Side-chain recognition between a minibinder and an NlpC/P60 domain

Target, an NlpC/P60 domain-containing protein from Actinomycetes (possibly a single domain of it): MDFGHSGEASRVAARAPVSSAPVSGRAKVAVETALAQVGDAYIYGAEGPDSFDCSGLTSYAWSAAGVSLPRSSGDQAGVGTPVSASQLQPGDLVFYYDPISHVGMYIGNGQIVDAANPSAGVRATSLYSMPYSGAVRVG

Starting minibinder, 69 residues: MISYEEAIEKMEEALREEDFLEFFHLVYLGIKQLPEYKEKFLEVHKILEDEGEKMTAEERVEVVERILR

Backbone model:
């Protein structure tokens, strides 16, 4: 089972889809909402619908899925259930820097969506493009 | 290796451009490479995390000036 991706599978136990990826329906909504924002502008303090900062994007996307997140990236790191990097699933929130100063949403295949900065806006980028600090599952 | 003055100058430039990812990267780098100034970097980070969205770019630069210089 995977979110928008084939191949998450397999033999595990690496196992093939069975079935369908373990991504919840709410996580699917959150990821789809975040991906729909790729190309939108970064504005500090923004929470959508037209522009975002990092924690504004994650909050906007999970709100569409019916889950309310705190406003700041540091506070978002304290919600939900901690997840190791090897257990990431689409929809998980991924945090960067120490102290935590940035958040994105995991979308599978080693990638996140984040609202990065004015030049990049909302983008997809590599999971490890920034100093990884941890992840949580909120939905 | 970044010097303290270079860190301040780059932080202020990032804040003028509203590039908060670069600003927070510079805080991270400052804490690692200039640990004698760690508490000042943490203070500036906290103020801007809590209040920065209500500030103008010039007000954010003034926080850096007040705390780090």

The site consisted mostly of target loops, along with strand residues such as S101 and H102. From binder helix 2, F20 met target Y44, F24 met S101, and L21, H25 and Y28 gathered around target Y97. Helix 3 ran from target P99 to Y44 and G45, while a binder loop reached N117 and helix 4 touched Y44.

All structures and binding effects here were computed, not measured, and may be mistaken. Each step mutated the incumbent, meaning the best binder design up to that point.

1. F24L replaced a helix 2 phenylalanine that rested on target S101. The mutation was predicted to be deleterious. The variant could not be placed reliably, so a preference for the flat ring over a branched chain was only an inference.

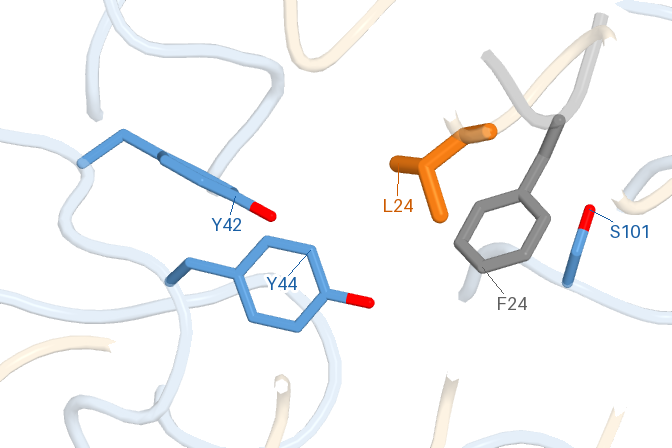
F24L near target Y42, Y44 and S101, with the old side chain gray, the new one orange and target residues blue. Each close-up shows one of several predicted models, with close polar atoms joined by dashes; the text goes by what most predictions agree on, which may be fewer bonds.

2. D19I changed the loop aspartate that lay against target N117 and hydrogen-bonded to it. The predicted effect was negative. No dependable pose emerged, but isoleucine's side chain cannot hydrogen-bond and probably made a poor neighbor for the asparagine amide.

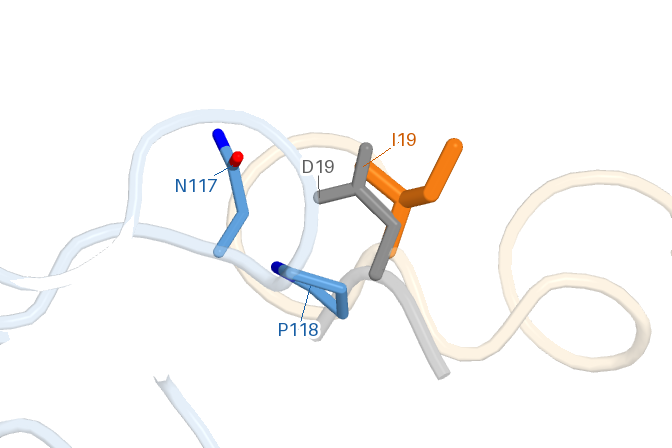
D19I beside target N117 and P118.

3. L21V/L42P altered two leucines: L21, nestled among target Y97, H102, A116 and M130, and L42 in helix 3, against target P99. The pair was predicted to diminish binding sharply, and the binder's position became uncertain. Valine's shorter reach or proline's disruption of the helix could each have been responsible.

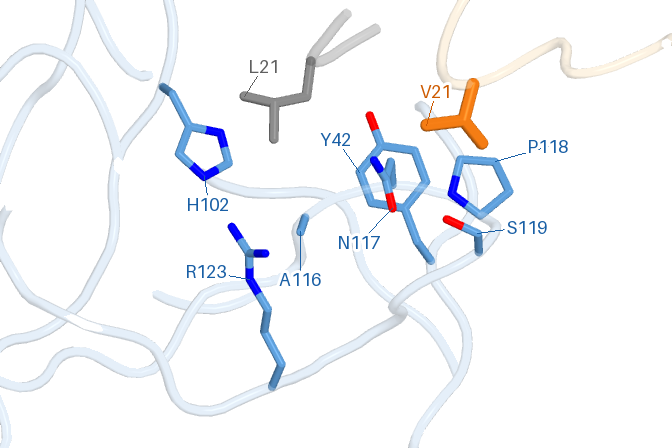
L21V with target Y42, H102, A116 and N117.

4. E53R reversed the charge of a helix 3 residue lying against target Y44 and G45. It was predicted to boost binding greatly, and the variant became the incumbent. Arginine kept those contacts, formed a salt bridge with target D53 and hydrogen-bonded to target S55. It also leaned on target R71, despite their like charges. Replacing an acid with a long, positive side chain near the target's aspartate plausibly outweighed that repulsion.

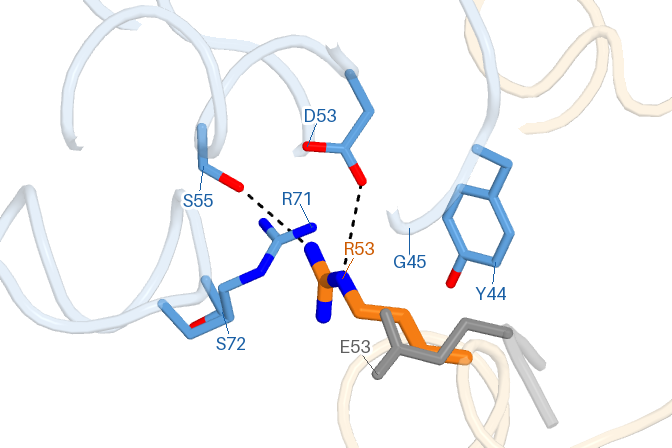
E53R among target Y44, G45, D53, S55 and R71.

5. H25I/Y28F changed two helix 2 residues that touched target Y97, with Y28 also reaching target P131. By the model, the variant was far less likely to bind than the incumbent. Its contacts were unresolved. Both mutations removed polar groups near Y97, but this step could not separate their effects.

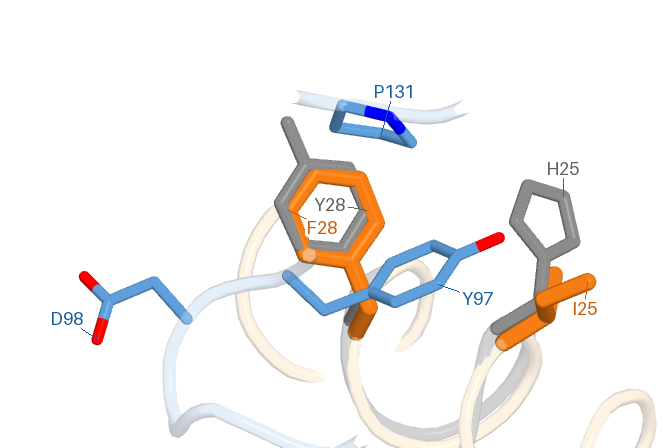
H25I/Y28F near target Y97, D98 and P131.

6. D19E/G52Y lengthened the loop residue that now lay against target N117 and P118, and replaced a helix 3 glycine that grazed target Y44. The predicted effect was strongly negative, with no trustworthy pose. Tyrosine may have crowded the interface, or glutamate may have overreached its partners.

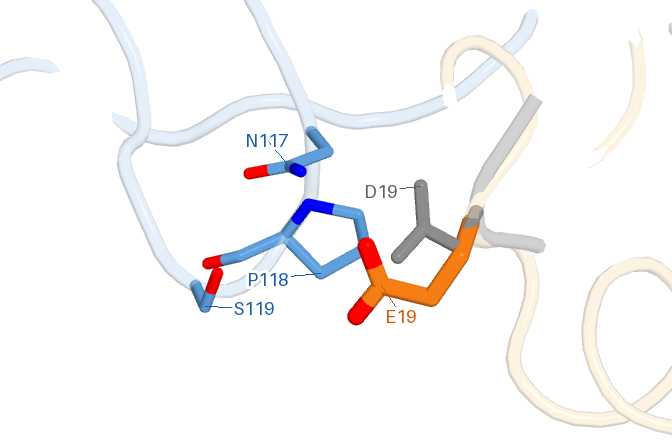
D19E beside target N117, P118 and S119.

7. H25I, now alone, removed the histidine ring from beside target Y97. It was predicted to be highly deleterious. Isoleucine still touched Y97, but binder D19 lost its contact with target N117. The branched side chain perhaps shifted the binder's seating, and this mutation alone could have accounted for the result of step 5.

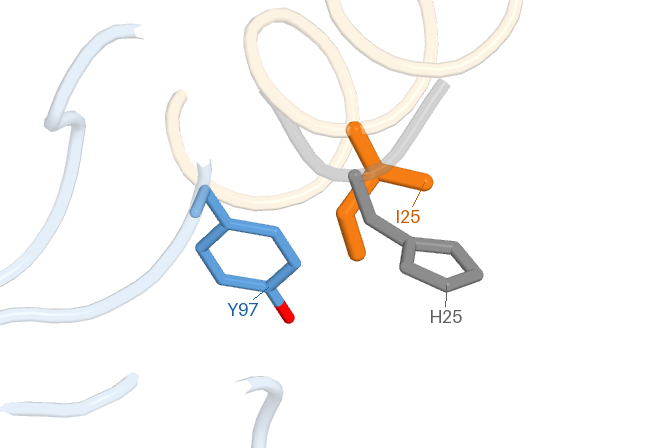
H25I next to target Y97.

8. L21T put a small polar residue where leucine had met target Y97, H102, A116 and M130. The model rated binding much less likely and settled on no clear arrangement. Threonine was probably too short and too polar for this largely hydrophobic patch.

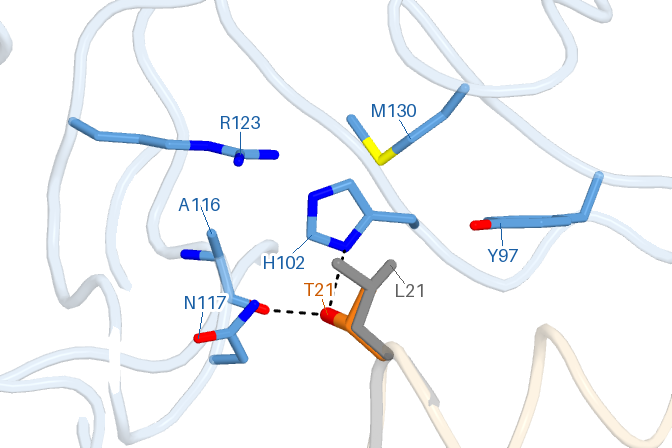
L21T among target Y97, H102, A116 and M130.

9. F20L/E49K replaced the ring against target Y44 and a helix 3 glutamate that hydrogen-bonded to the backbone of target G74. Together they were predicted to diminish binding greatly. New contacts could not be assigned. Lysine cannot accept a hydrogen bond as glutamate does, and leucine may have fitted Y44 poorly, but neither change was tested alone.

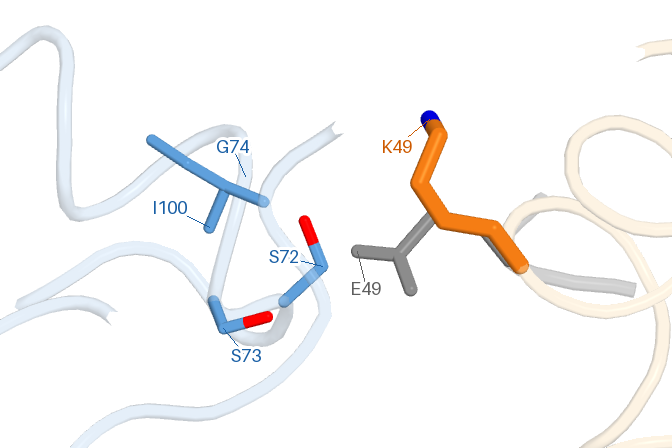
E49K near target S72, S73, G74 and I100.

10. L21F/Y28P enlarged the leucine in the patch around target H102 and removed the tyrosine lying on target Y97 and P131. The predicted effect was severely negative, and the pose was indeterminate. Proline may well have distorted helix 2, so the tolerance for phenylalanine at position 21 remained unknown.

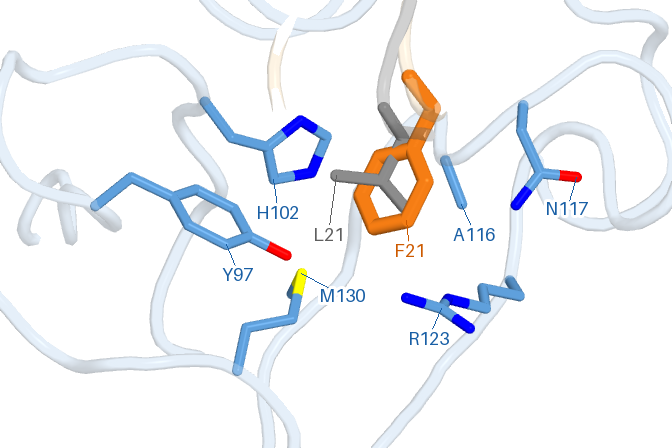
L21F with target Y97, H102, A116 and M130.

11. F24L again took the ring away from target S101, this time in a binder carrying R53. It was predicted to be strongly deleterious, once more without a reliable pose. The arginine apparently could not compensate for leucine at this position.

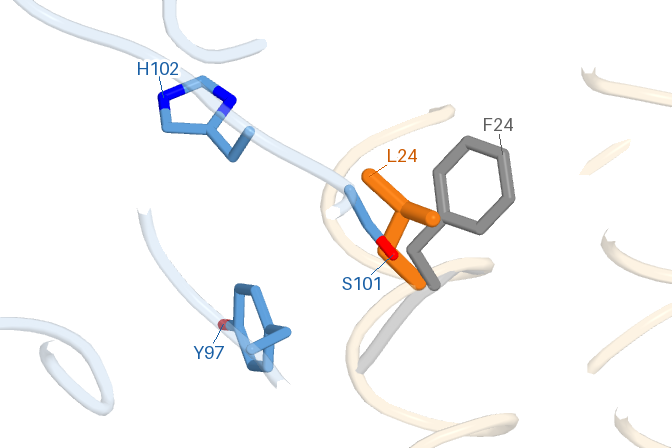
F24L near target Y97, S101 and H102.

12. R53A truncated the arginine that engaged target Y44, G45, D53, S55 and R71. By the model, the variant was less likely to bind. Alanine kept only the Y44 contact, while binder D19 parted from target P118 and binder R60 from Y44. This suggested that arginine contributed something beyond the mere removal of glutamate's charge.

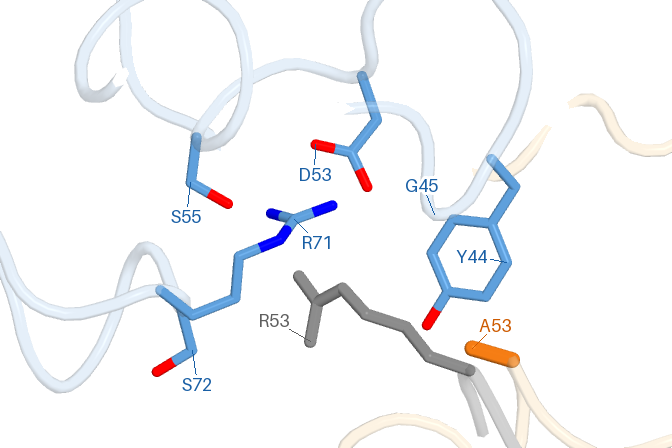
R53A among target Y44, G45, D53, S55 and R71.

13. F24M exchanged the ring on target S101 for a flexible, sulfur-containing chain. The predicted effect was negative, though milder than that of leucine in the same incumbent. Methionine preserved the S101 contact, so the contacts alone did not explain the decline. A rigid, flat surface may have fitted better.

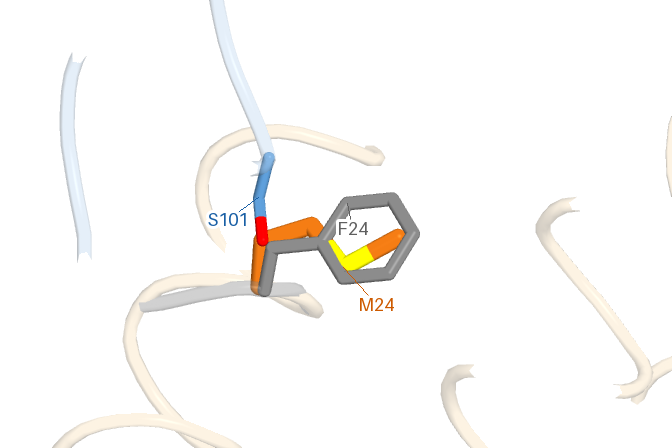
F24M next to target S101.

14. L21P placed proline early in helix 2, at the leucine touching target Y97, H102, A116 and M130. It was predicted to diminish binding, though less than threonine had. Proline kept A116 but otherwise moved to target Y42 and N117. Binder E49 gained a hydrogen bond to target S73, whereas D19 lost target N117, H25 lost Y97 and H45 lost its bond to S101. The binder seemed to have resettled without its leucine anchor.

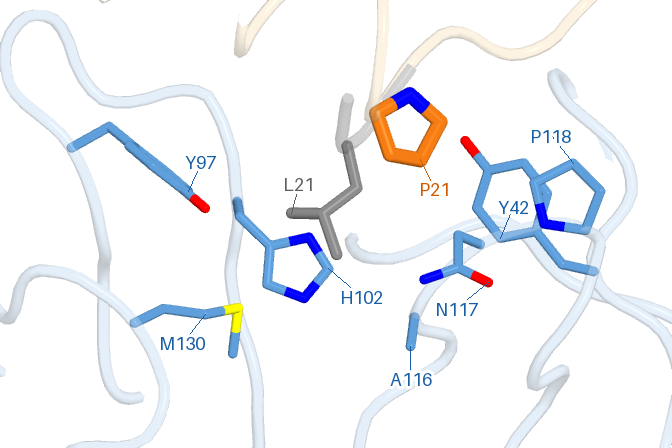
L21P with target Y42, Y97, H102, A116 and N117.

15. H25Y substituted a larger ring for the histidine against target Y97. The mutation was predicted to be deleterious. Tyrosine retained that contact, and binder E49 gained packing with target S72 and hydrogen bonds to S73, but binder R53 lost its bond to target S55. The extra bulk may have tilted the interface.

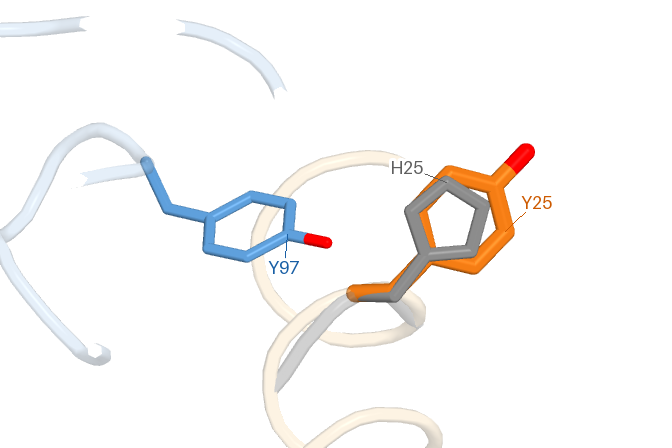
H25Y beside target Y97.

16. L21Y/R60W introduced large aromatics at the leucine facing the target's H102 patch and at the helix 4 arginine resting on target Y44. The model found this variant far less likely to bind and could not position it with confidence. Overfilling at either site was a possible cause.

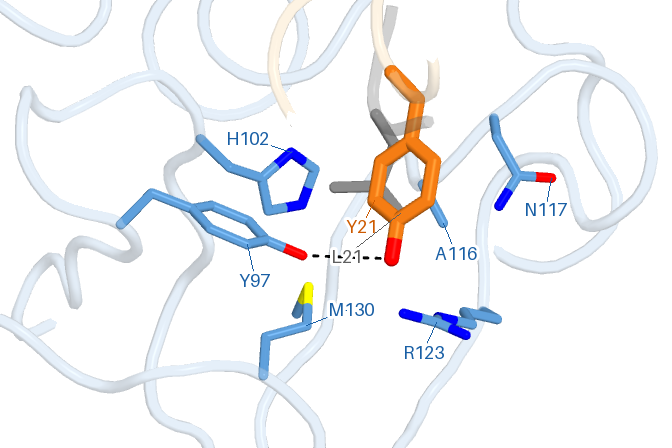
L21Y among target Y97, H102, A116 and M130.

17. F20M replaced the helix 2 phenylalanine against target Y44. The predicted effect was strongly positive, and the mutation joined E53R in a new incumbent. Methionine still lay on Y44, and binder E49 gained a hydrogen bond to target S73. That bond had also appeared in steps 14 and 15, so it hardly explained the gain. A pliable chain may have fitted the tyrosine more closely.

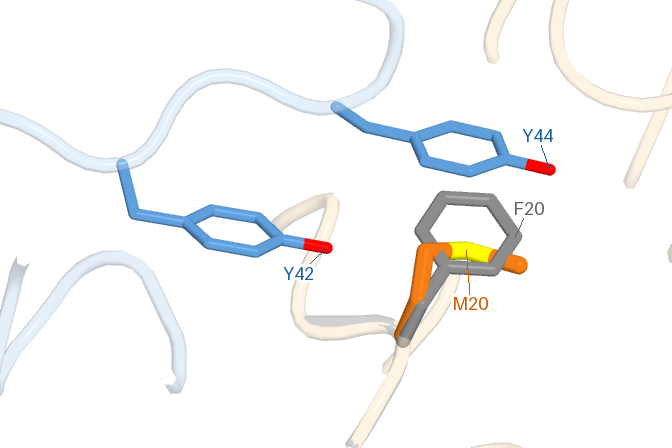
F20M near target Y42 and Y44.

18. L48I/E49L changed neighbors in helix 3. The backbone of L48 had hydrogen-bonded to target Y44, and E49 had bonded to target S73 and the backbone of G74. The pair was predicted to be beneficial and was carried forward. I48 only brushed Y44, L49 skimmed target S72, S73, G74, I100 and S101, and binder R53 lost its salt bridge and its bond to target S55. These contacts did not account for the improvement, although covering a leucine may have cost less in lost hydration than covering a glutamate. Neither mutation could be credited alone.

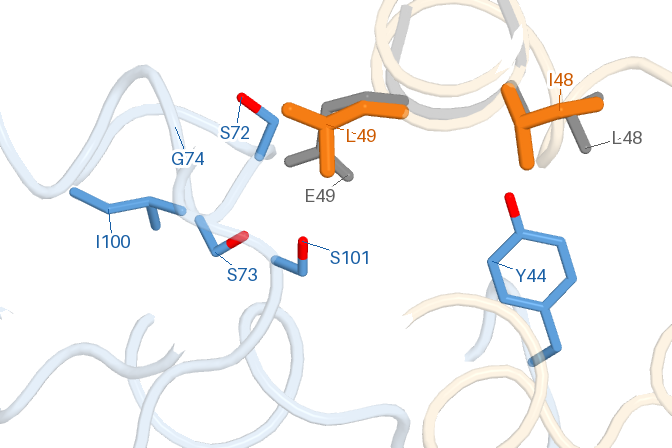
L48I/E49L with target Y44, S72, S73, G74, I100 and S101.

19. H45Y replaced a helix 3 histidine that lay on target P99 and hydrogen-bonded to S101 and the backbone of I100. It was predicted to diminish binding. Tyrosine touched P99 and I100 and kept the backbone bond, but not the one to S101. Binder H25 also lost a hydrogen bond to target Y97, while R53 regained its links to target D53 and S55. The compact histidine probably suited the polar groups here better.

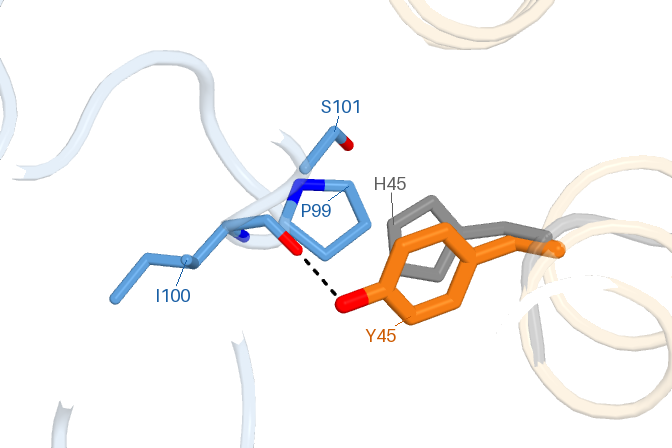
H45Y beside target P99, I100 and S101.

The best design was the incumbent from step 18, carrying F20M/L48I/E49L/E53R. By the model, it was far more likely to bind than the start, and its interface was predicted with confidence.

Final sequence: MISYEEAIEKMEEALREEDMLEFFHLVYLGIKQLPEYKEKFLEVHKIILDEGRKMTAEERVEVVERILR

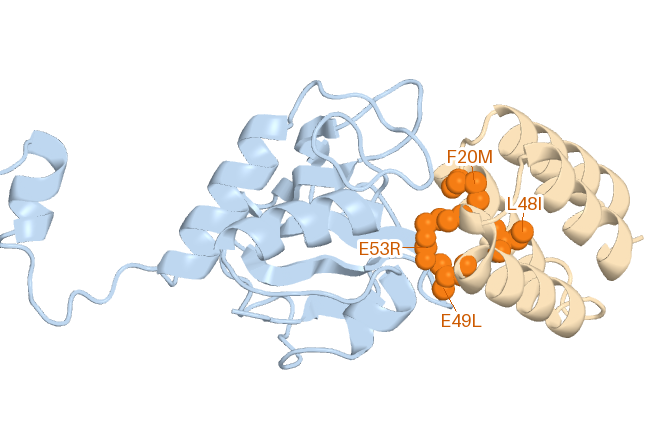
The whole final complex, with the target pale blue, the binder pale orange and side chains that differ from the start as orange spheres.

The predictions favored long, flexible side chains around target Y44, with methionine at binder position 20 and arginine at 53 giving the largest gains. Arginine outperformed both glutamate and alanine, although the best design lacked its salt bridge. Isoleucine at 48 and leucine at 49 were favored as a pair, even at the expense of hydrogen bonds.

Elsewhere, the predictions favored keeping the binder's original residues: leucine at 21 for the patch formed by target Y97, H102, A116 and M130, phenylalanine at 24 over target S101, and aspartate at 19 beside target N117. Compact, hydrogen-bonding histidines were preferred at 25, facing target Y97, and at 45, facing target I100 and S101. Binder Y28, L42 and R60 completed the packing but were never mutated alone. The changes to avoid, by the model, were threonine or proline at 21, aliphatic chains at 24, isoleucine at 19 or 25, and tyrosine in place of either histidine. Prolines at 28 and 42, lysine at 49 and large aromatics at 21, 52 and 60 were also suspect, though only on the evidence of paired mutations.